Designing a minibinder against Proteus mirabilis D-ribose pyranase

This site on D-ribose pyranase from Proteus mirabilis poses a mixed chemical problem. Its largely helical surface sets nonpolar side chains among hydroxyl, amide and charged groups, so a binder has to cover the greasy parts without leaving polar groups buried and unpaired. All structures and binding outcomes here are computed, not measured in a laboratory.

Target sequence: MKKGVLLNSSISSVIARLGHTDKITIADAGLPIPSSVERIDLALTQGIPDFMSVLQTITHEMQVEAVMLAIEIKNINPLLFSEITRYLHLLEQQQKKPIEIIYVTHEEFKTQLPDNKAVIRTGECSPYANIVLFSGVTF

Starting binder: QSVEELVRRLRELISAAEETVEIILEVIQEAKENGDDIESTMRFVEENLEVVGNLIKMMEETIERIREALA

Computed backbone of the complex, before any changes:
């Protein structure tokens, strides 16, 4: 079996194929996902898997140079926003490279979804719990 | 909107602001202990202080609505 924490085969395949600046989205249970983009549906039931667990698992295997968040998260889901930014701060220390945070409207967030290599759907039921991860390089 | 609903909203905003401040203080302490990058730490602090400021503005708006409902 795989020795690392990421066991999901579909996600592992996507990450293994990422090039510089390719992007993937981790989504809450409610985000509309276009039929043109690969959907990796992890949602089992409400809250399972939660957003932060999926984010932390994926970023164990993926170099991240930037992320995108909907600006609405700051006011509507401020505690999740703080958890995300606390984790990104930790991830920057581990990677020893900064991670840019790009804010867009939720409508702009949805418009860019077809350009992603995959959208990973979680069971997260809190609002605006979506993040785009932009692939960086280790070198 | 009833006074009872407005008071419940105000409690939620206060709780969210308190938790956000706690997280900011924890990250500063962790950065000190771990020697985290200063610019990265301050970026986190500034982003989350903006959130606290927005929550305070929402508290003020809620308090004004309570004033109107009591009038």
């Amino acid at each position: 079996m795989k020795k690392g924490v990421l066991l999901n085969s579909s996600i592992s395949s996507v990450i293994a194929r990422l090039g510089h600046t390719d992007k993937i989205t981790i989504a809450d249970a409610g985000l509309p996902i276009p039929s043109s983009v690969e959907r990796i549906d992890l949602a089992l039931t409400q809250g399972i898997p939660d957003f932060m667990s999926v984010l932390q698992t994926i970023t164990h295997e993926m170099q991240v140079e930037a992320v995108m968040l909907a600006i609405e998260i700051k006011n509507i889901n401020p505690l999740l926003f703080s958890e995300i930014t606390r984790y990104l701060h930790l991830l920057e220390q581990q990677q020893k490279k900064p991670i840019e945070i790009i804010y867009v409207t939720h409508e702009e967030f949805k418009t860019q979804l077809p350009d992603n290599k995959a959208v990973i759907r979680t069971g997260e039921c809190s609002p605006y719990a979506n993040i785009v991860l932009f692939s960086g390089v280790t070198f | 909107q009833s006074v009872e609903e407005l008071v419940r909203r105000l409690r939620e905003l206060i709780s969210a602001a308190e938790e956000t401040v706690e997280i900011i203080l924890e990250v500063i302490q962790e950065a000190k202990e771990n020697g985290d990058d200063i610019e990265s730490t301050m970026r986190f602090v500034e982003e989350n202080l903006e959130v606290v400021g927005n929550l305070i503005k929402m508290m003020e708006e809620t308090i004004e609505r309570i004033r109107e409902a009591l009038a």

The binder has 71 residues, forming two helices joined by a loop. Edits always refer to the binder, and every residue numbered 74 or higher belongs to the target. Each candidate is made from, and compared with, the best design so far.

1. I23A/D36Y ranks worse than the start. Binder Ile23 in helix 1 originally grazes target Ser82 and Arg86, while Asp36 in the loop hydrogen-bonds to His89 and rests against Gln93. The candidate cannot be placed reliably on the target, so its contacts offer no explanation.

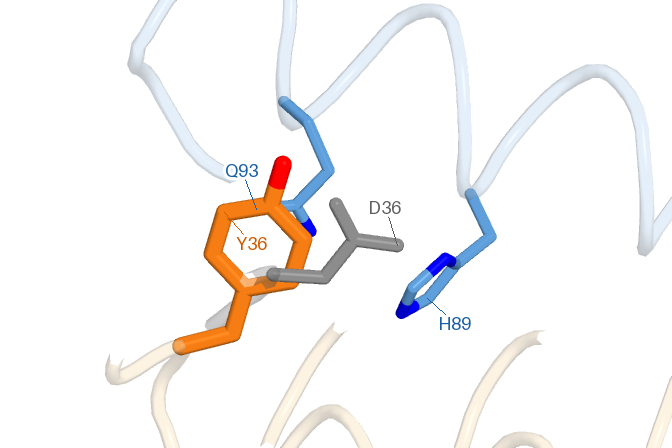
D36Y near target His89 and Gln93, with the old side chain gray, the new one orange and target residues blue. The close-ups each come from a single predicted structure, whose polar contacts are dashed; the description keeps to bonds found in a majority of the models.

2. With T41Y/V51E, predicted affinity decreases sharply. In helix 2, Thr41 only brushes target His89, but Val51 nestles against Lys74, Pro78 and Phe81. A carboxylate probably suits that largely nonpolar patch poorly, although the new pose is uncertain and the bulky Tyr41 may also contribute.

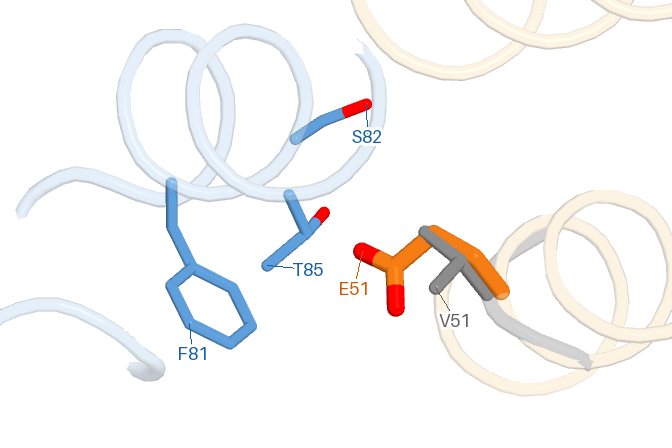
V51E with target Phe81, Ser82 and Thr85, the old binder overlaid on the new pose.

3. V27W/E50Y ranks far worse. The edits replace a compact valine lying against target Arg86 and a glutamate paired with Lys74. Crowding and a lost salt bridge are plausible causes, but there is no dependable binding geometry to check them against.

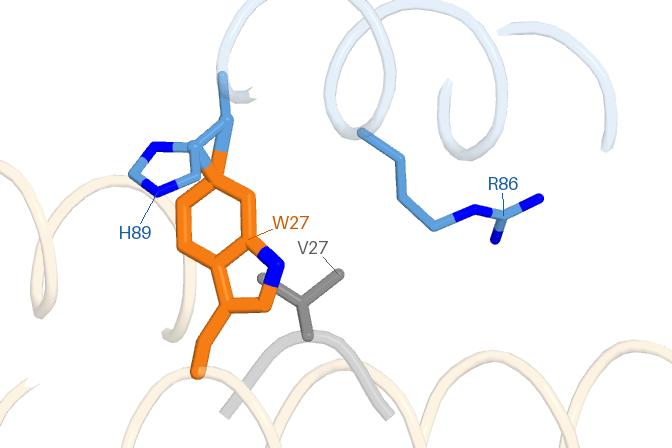
V27W beside target Arg86 and His89.

4. For D37S/K57E, predicted affinity decreases. Loop residue Asp37 has a backbone hydrogen bond with target Gln93, and Lys57 in helix 2 has no lasting contact. The candidate's placement is uncertain, and the old contacts do not explain the loss.

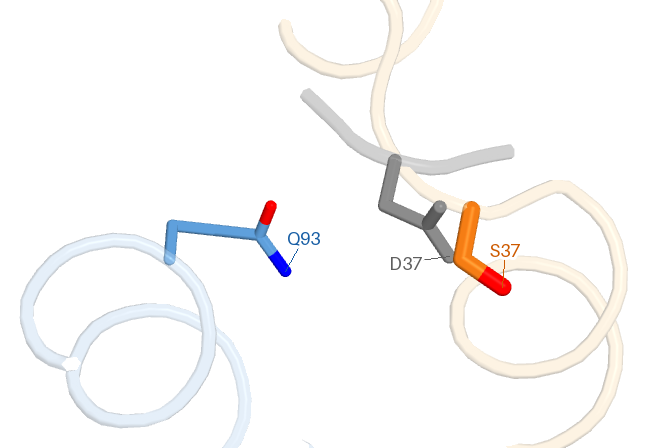
D37S beside target Gln93.

5. D36L/E47M/V51K/L55F makes the modelled interface deteriorate badly, leaving no trustworthy pose. Leucine cannot keep Asp36's hydrogen bond to target His89, nor methionine Glu47's salt bridge to Lys74. Lys51 brings positive charge to a position that faced Lys74, and Phe55 adds bulk where leucine met Pro78. Any of these could hurt.

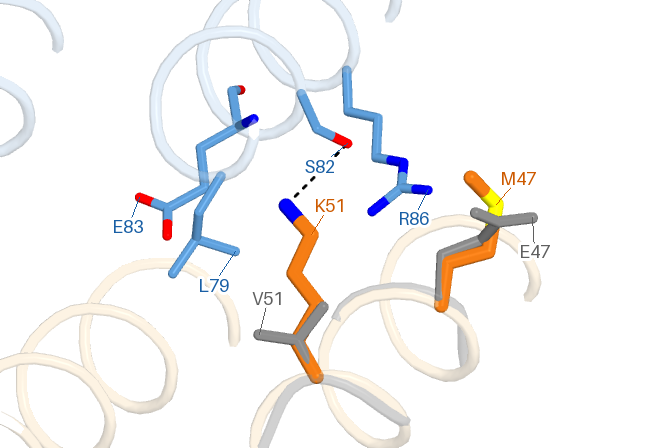
V51K/E47M with target Leu79, Ser82, Glu83 and Arg86, the old binder overlaid on the new pose.

6. With T20I/I38K, predicted affinity increases greatly, making this the best design so far. Thr20 in helix 1 hardly reaches target Leu79 and Ser82, whereas Ile20 packs against both and against Pro78. Position 38 in helix 2 has no steady contact before or after. Better cover of the nonpolar patch is the likely reason, though the edits are not tested separately.

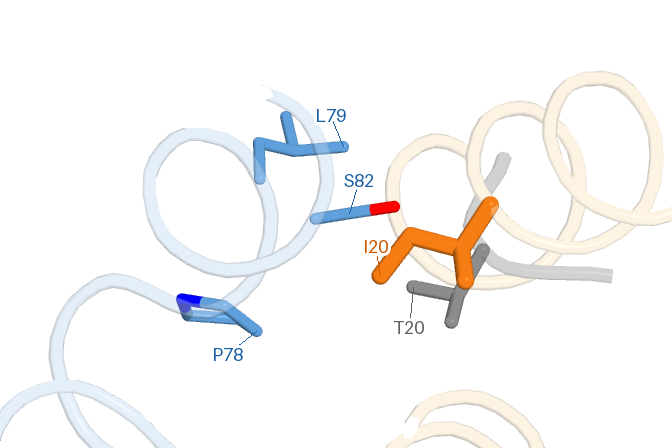
T20I with target Pro78, Leu79 and Ser82.

7. D36F/D37S ranks worse. Phe36 lies against target His89, Leu90 and Gln93 but gives up aspartate's hydrogen bond, while Ser37 keeps the backbone bond. Binder Thr41 replaces Ser40 as a partner for His89, and Glu47 loses its Lys74 salt bridge and Phe81 packing. These losses may outweigh the added nonpolar contact.

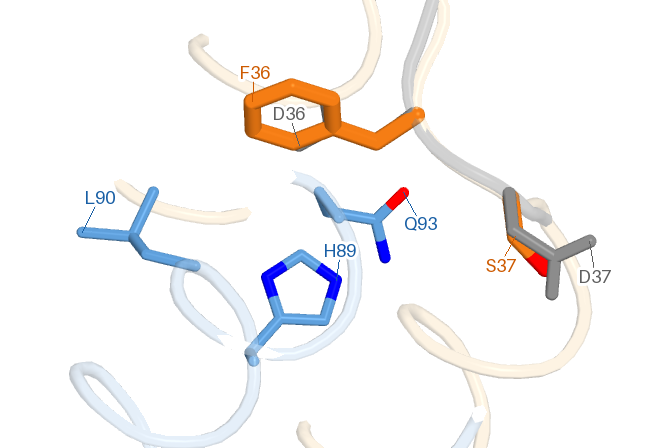
D36F/D37S with target His89, Leu90 and Gln93.

8. E19Q/D36Y/D37S/A69K leaves predicted affinity about level and is not kept. Gln19 still meets target Leu79 and removes a negative charge near Glu83, while Lys69 makes no steady contact. Tyr36 packs against His89 and Gln93, but Ser37 loses the backbone bond and binder Arg43 loses its salt bridge to Glu92. Gains and losses may cancel.

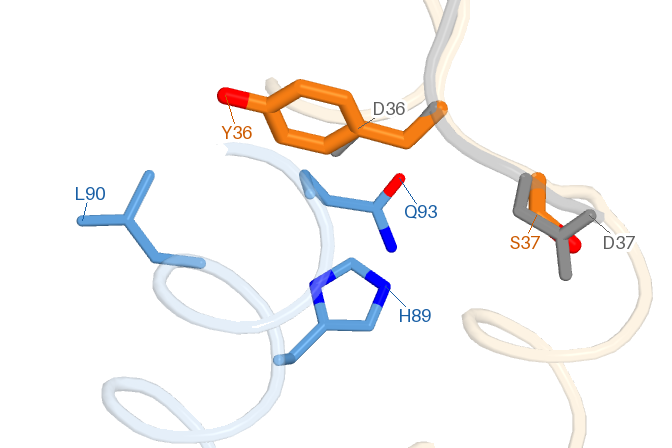
D36Y/D37S with target His89, Leu90 and Gln93.

9. The modelled interface deteriorates with A16I/F44M. Position 16 in helix 1 switches from target Leu79 to Pro78, and binder Leu55 loses its own contact with that proline. Met44 in helix 2 meets Thr85 and Arg86 as phenylalanine did. Ile16 may disturb nearby packing, or flexible methionine may be a poor substitute for the ring.

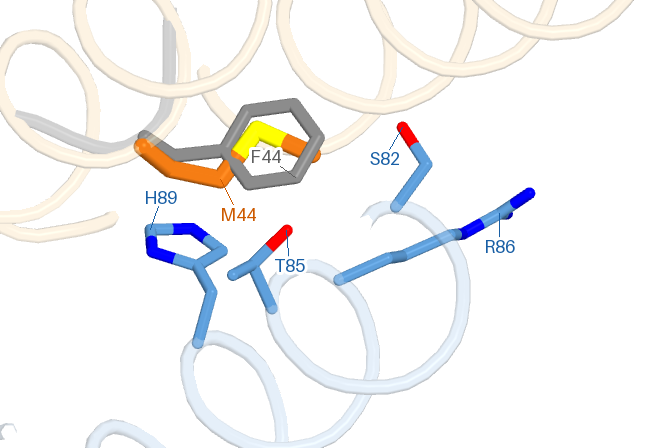
F44M with target Ser82, Thr85, Arg86 and His89.

10. S40N/F44Y ranks far worse. Ser40 in helix 2 hydrogen-bonds to target His89, Glu92 and Gln93, while Asn40 keeps only Glu92. Tyr44 also bonds to Glu92, leaving Arg86 to lie along Thr85, Leu88 and His89, and the binder loop loses its backbone bond to Gln93. The larger side chains seem to disrupt this polar network despite making new contacts.

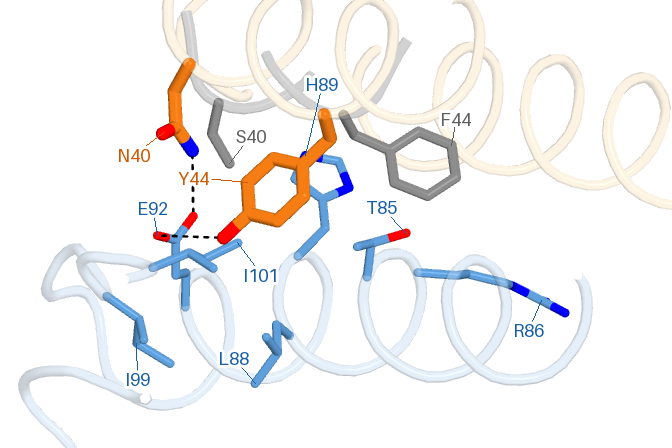
F44Y/S40N with target residues including Thr85, Arg86, Leu88, His89 and Glu92.

11. With D36S/N54L, predicted affinity decreases. Ser36 scarcely reaches target His89 and Gln93, and Leu54 in helix 2 trades a hydrogen bond to Asn75 for packing against Lys74 and Asn75. Giving up polar pairing at both ends of the interface is a plausible cause.

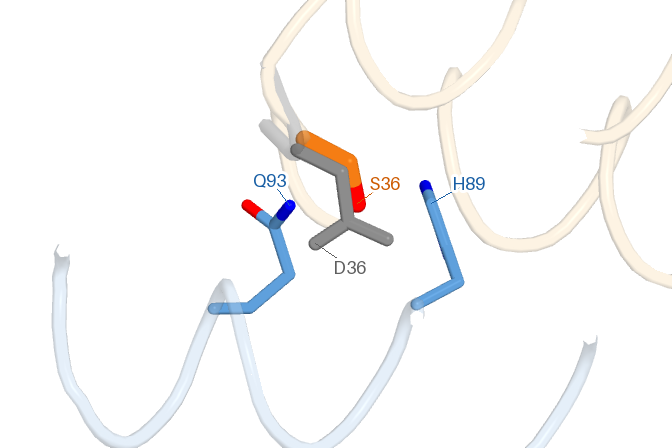
D36S beside target His89 and Gln93.

12. E19I/D36Y improves the modelled interface slightly and is carried forward. Ile19 keeps the contact with target Leu79 without placing a like charge near Glu83. Tyr36 rests against His89 and Gln93, and His89 now hydrogen-bonds to binder Thr41 instead of Asp36 and Ser40. Relief of repulsion may help, though candidate 8 also removes that charge without a net gain.

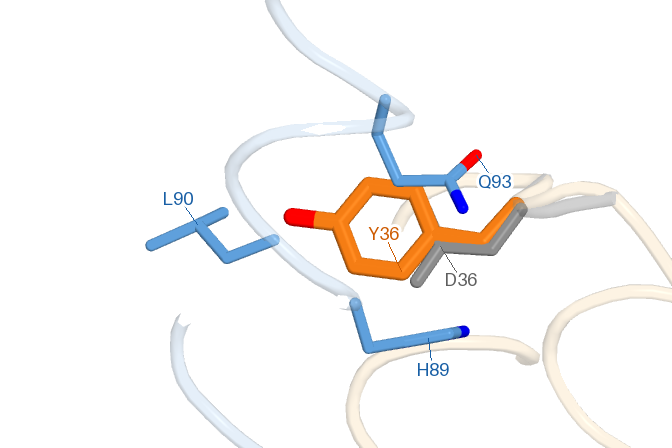
D36Y with target His89, Leu90 and Gln93.

13. I23A/D37S ranks about the same and is set aside. Ala23 only skims target Arg86, where isoleucine packed, and Ser37 loses the backbone bond to Gln93. Binder Asn48 regains packing against Ser82, which may compensate. Both edits appear in losing candidates earlier, so tolerance may depend on the surrounding sequence.

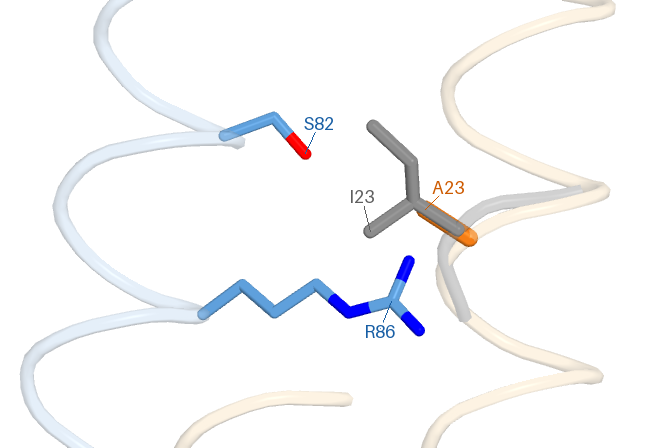
I23A beside target Ser82 and Arg86.

14. Predicted affinity is essentially unchanged by L13Q/E47D, which is not adopted. Position 13 in helix 1 has no lasting target contact either way. The shorter Asp47 gives up glutamate's salt bridge to target Lys74 and hydrogen bond to Tyr103, and sits against Phe81. Those polar links therefore look dispensable.

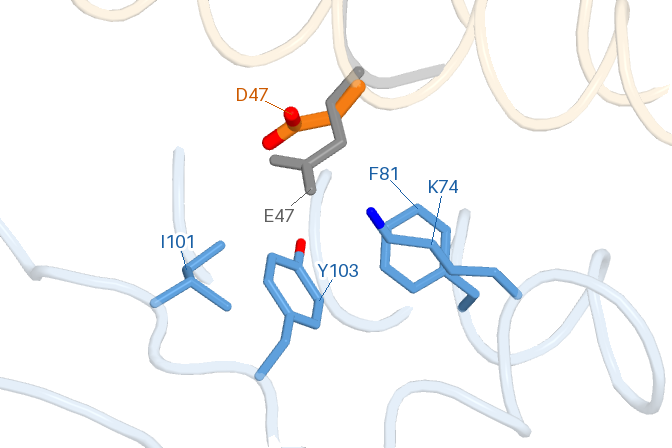
E47D with target Lys74, Phe81, Ile101 and Tyr103.

15. With E26I/Y36V/T41N/E47M, the modelled interface deteriorates severely. Ile26 in helix 1 forfeits a salt bridge to target Arg86, Val36 no longer packs against His89, and Asn41 loses the hydrogen bond to it. Met47 moves to Ile101, and binder Ser40 exchanges Glu92 and Gln93 for His89. The broad loss of polar pairing probably matters, but no single edit can be blamed.

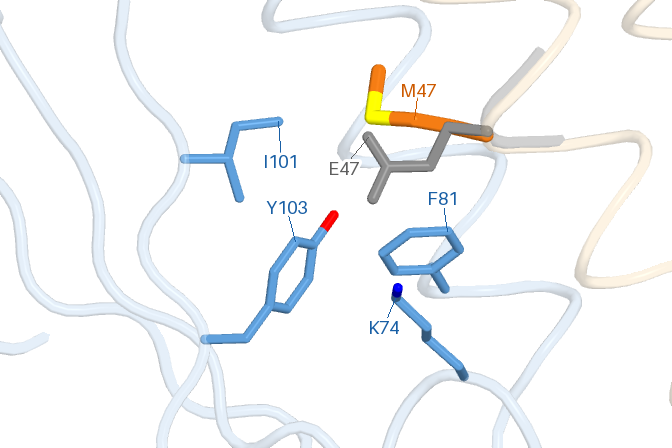
E47M with target Lys74, Phe81, Ile101 and Tyr103.

16. Q1P/I23A/E47D/I56Y ranks better and becomes the best design so far. Ala23 again loosens contact with target Arg86, and Asp47 again settles against Phe81, as in their neutral pairings. Neither the terminal Pro1 nor Tyr56 in helix 2 touches the target steadily, so the contacts do not explain the gain.

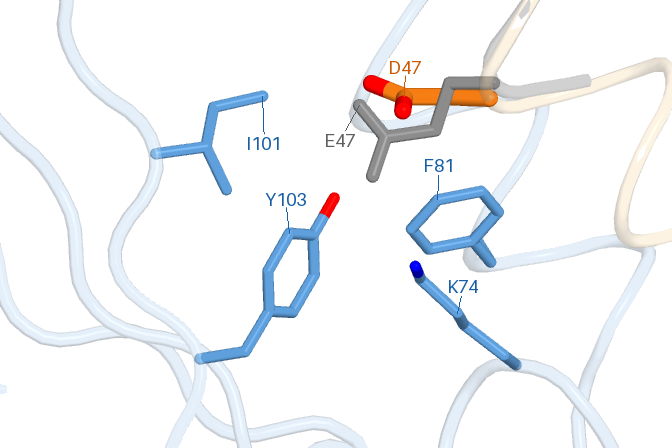
E47D with target Lys74, Phe81, Ile101 and Tyr103.

17. Y36Q/N54Y decreases predicted affinity steeply. Gln36 hydrogen-bonds to target His89 and Gln93 but loses the ring's packing against His89, while binder Asp37 and Ser40 lose their bonds to Gln93 and Thr41 its bond to His89. Tyr54 lies against Lys74 and Asn75 without asparagine's hydrogen bond. That loss echoes candidate 11, though position 36 changes in both.

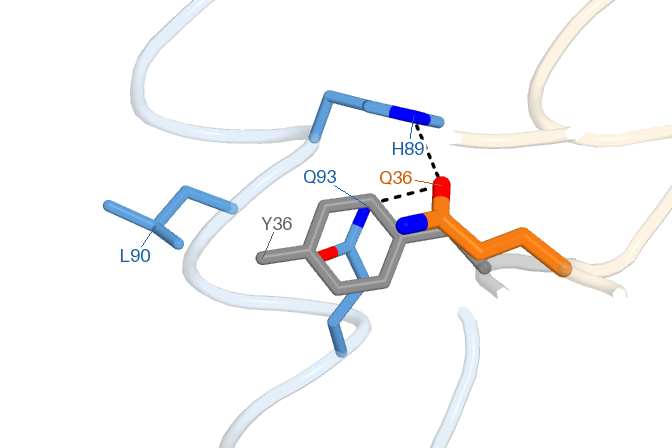
Y36Q with target His89, Leu90 and Gln93.

The best design overall is candidate 16, which carries Q1P/E19I/T20I/I23A/D36Y/I38K/E47D/I56Y. It ranks far better than the start, and its interface is predicted with confidence.

Final sequence: PSVEELVRRLRELISAAEIIVEAILEVIQEAKENGYDKESTMRFVEDNLEVVGNLYKMMEETIERIREALA

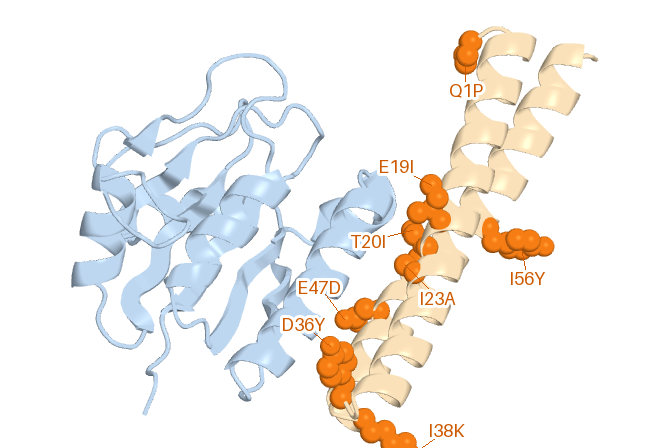
The final complex, with the target pale blue, the binder pale orange and side chains that differ from the start as orange spheres.

The predictions favor nonpolar cover over target Pro78, Leu79 and Phe81, supplied by binder Ala16, Ile19, Ile20, Val51 and Leu55, with Ile20 part of the largest gain. Aromatic rings serve further along, with Phe44 against Thr85 and Arg86, and Tyr36 against His89 and Gln93, although the tyrosine's record depends on its accompanying edits.

Around this packing, the favored design matches polar groups. Binder Glu26 and Glu30 pair with Arg86, Glu50 with Lys74, and Arg43 with Glu92. The small hydroxyl side chains of Ser40 and Thr41 engage the cluster of His89, Glu92 and Gln93, while Asn48 bonds to Ser82 and Thr85, and Asn54 to Asn75. Positions 23 and 47 can accept shorter side chains in the later designs.

The predictions argue against charge at binder position 51, larger side chains at 27, 40 and 41, and replacing Phe44 or Asn54. Each of these warnings is an inference from edits made in combination.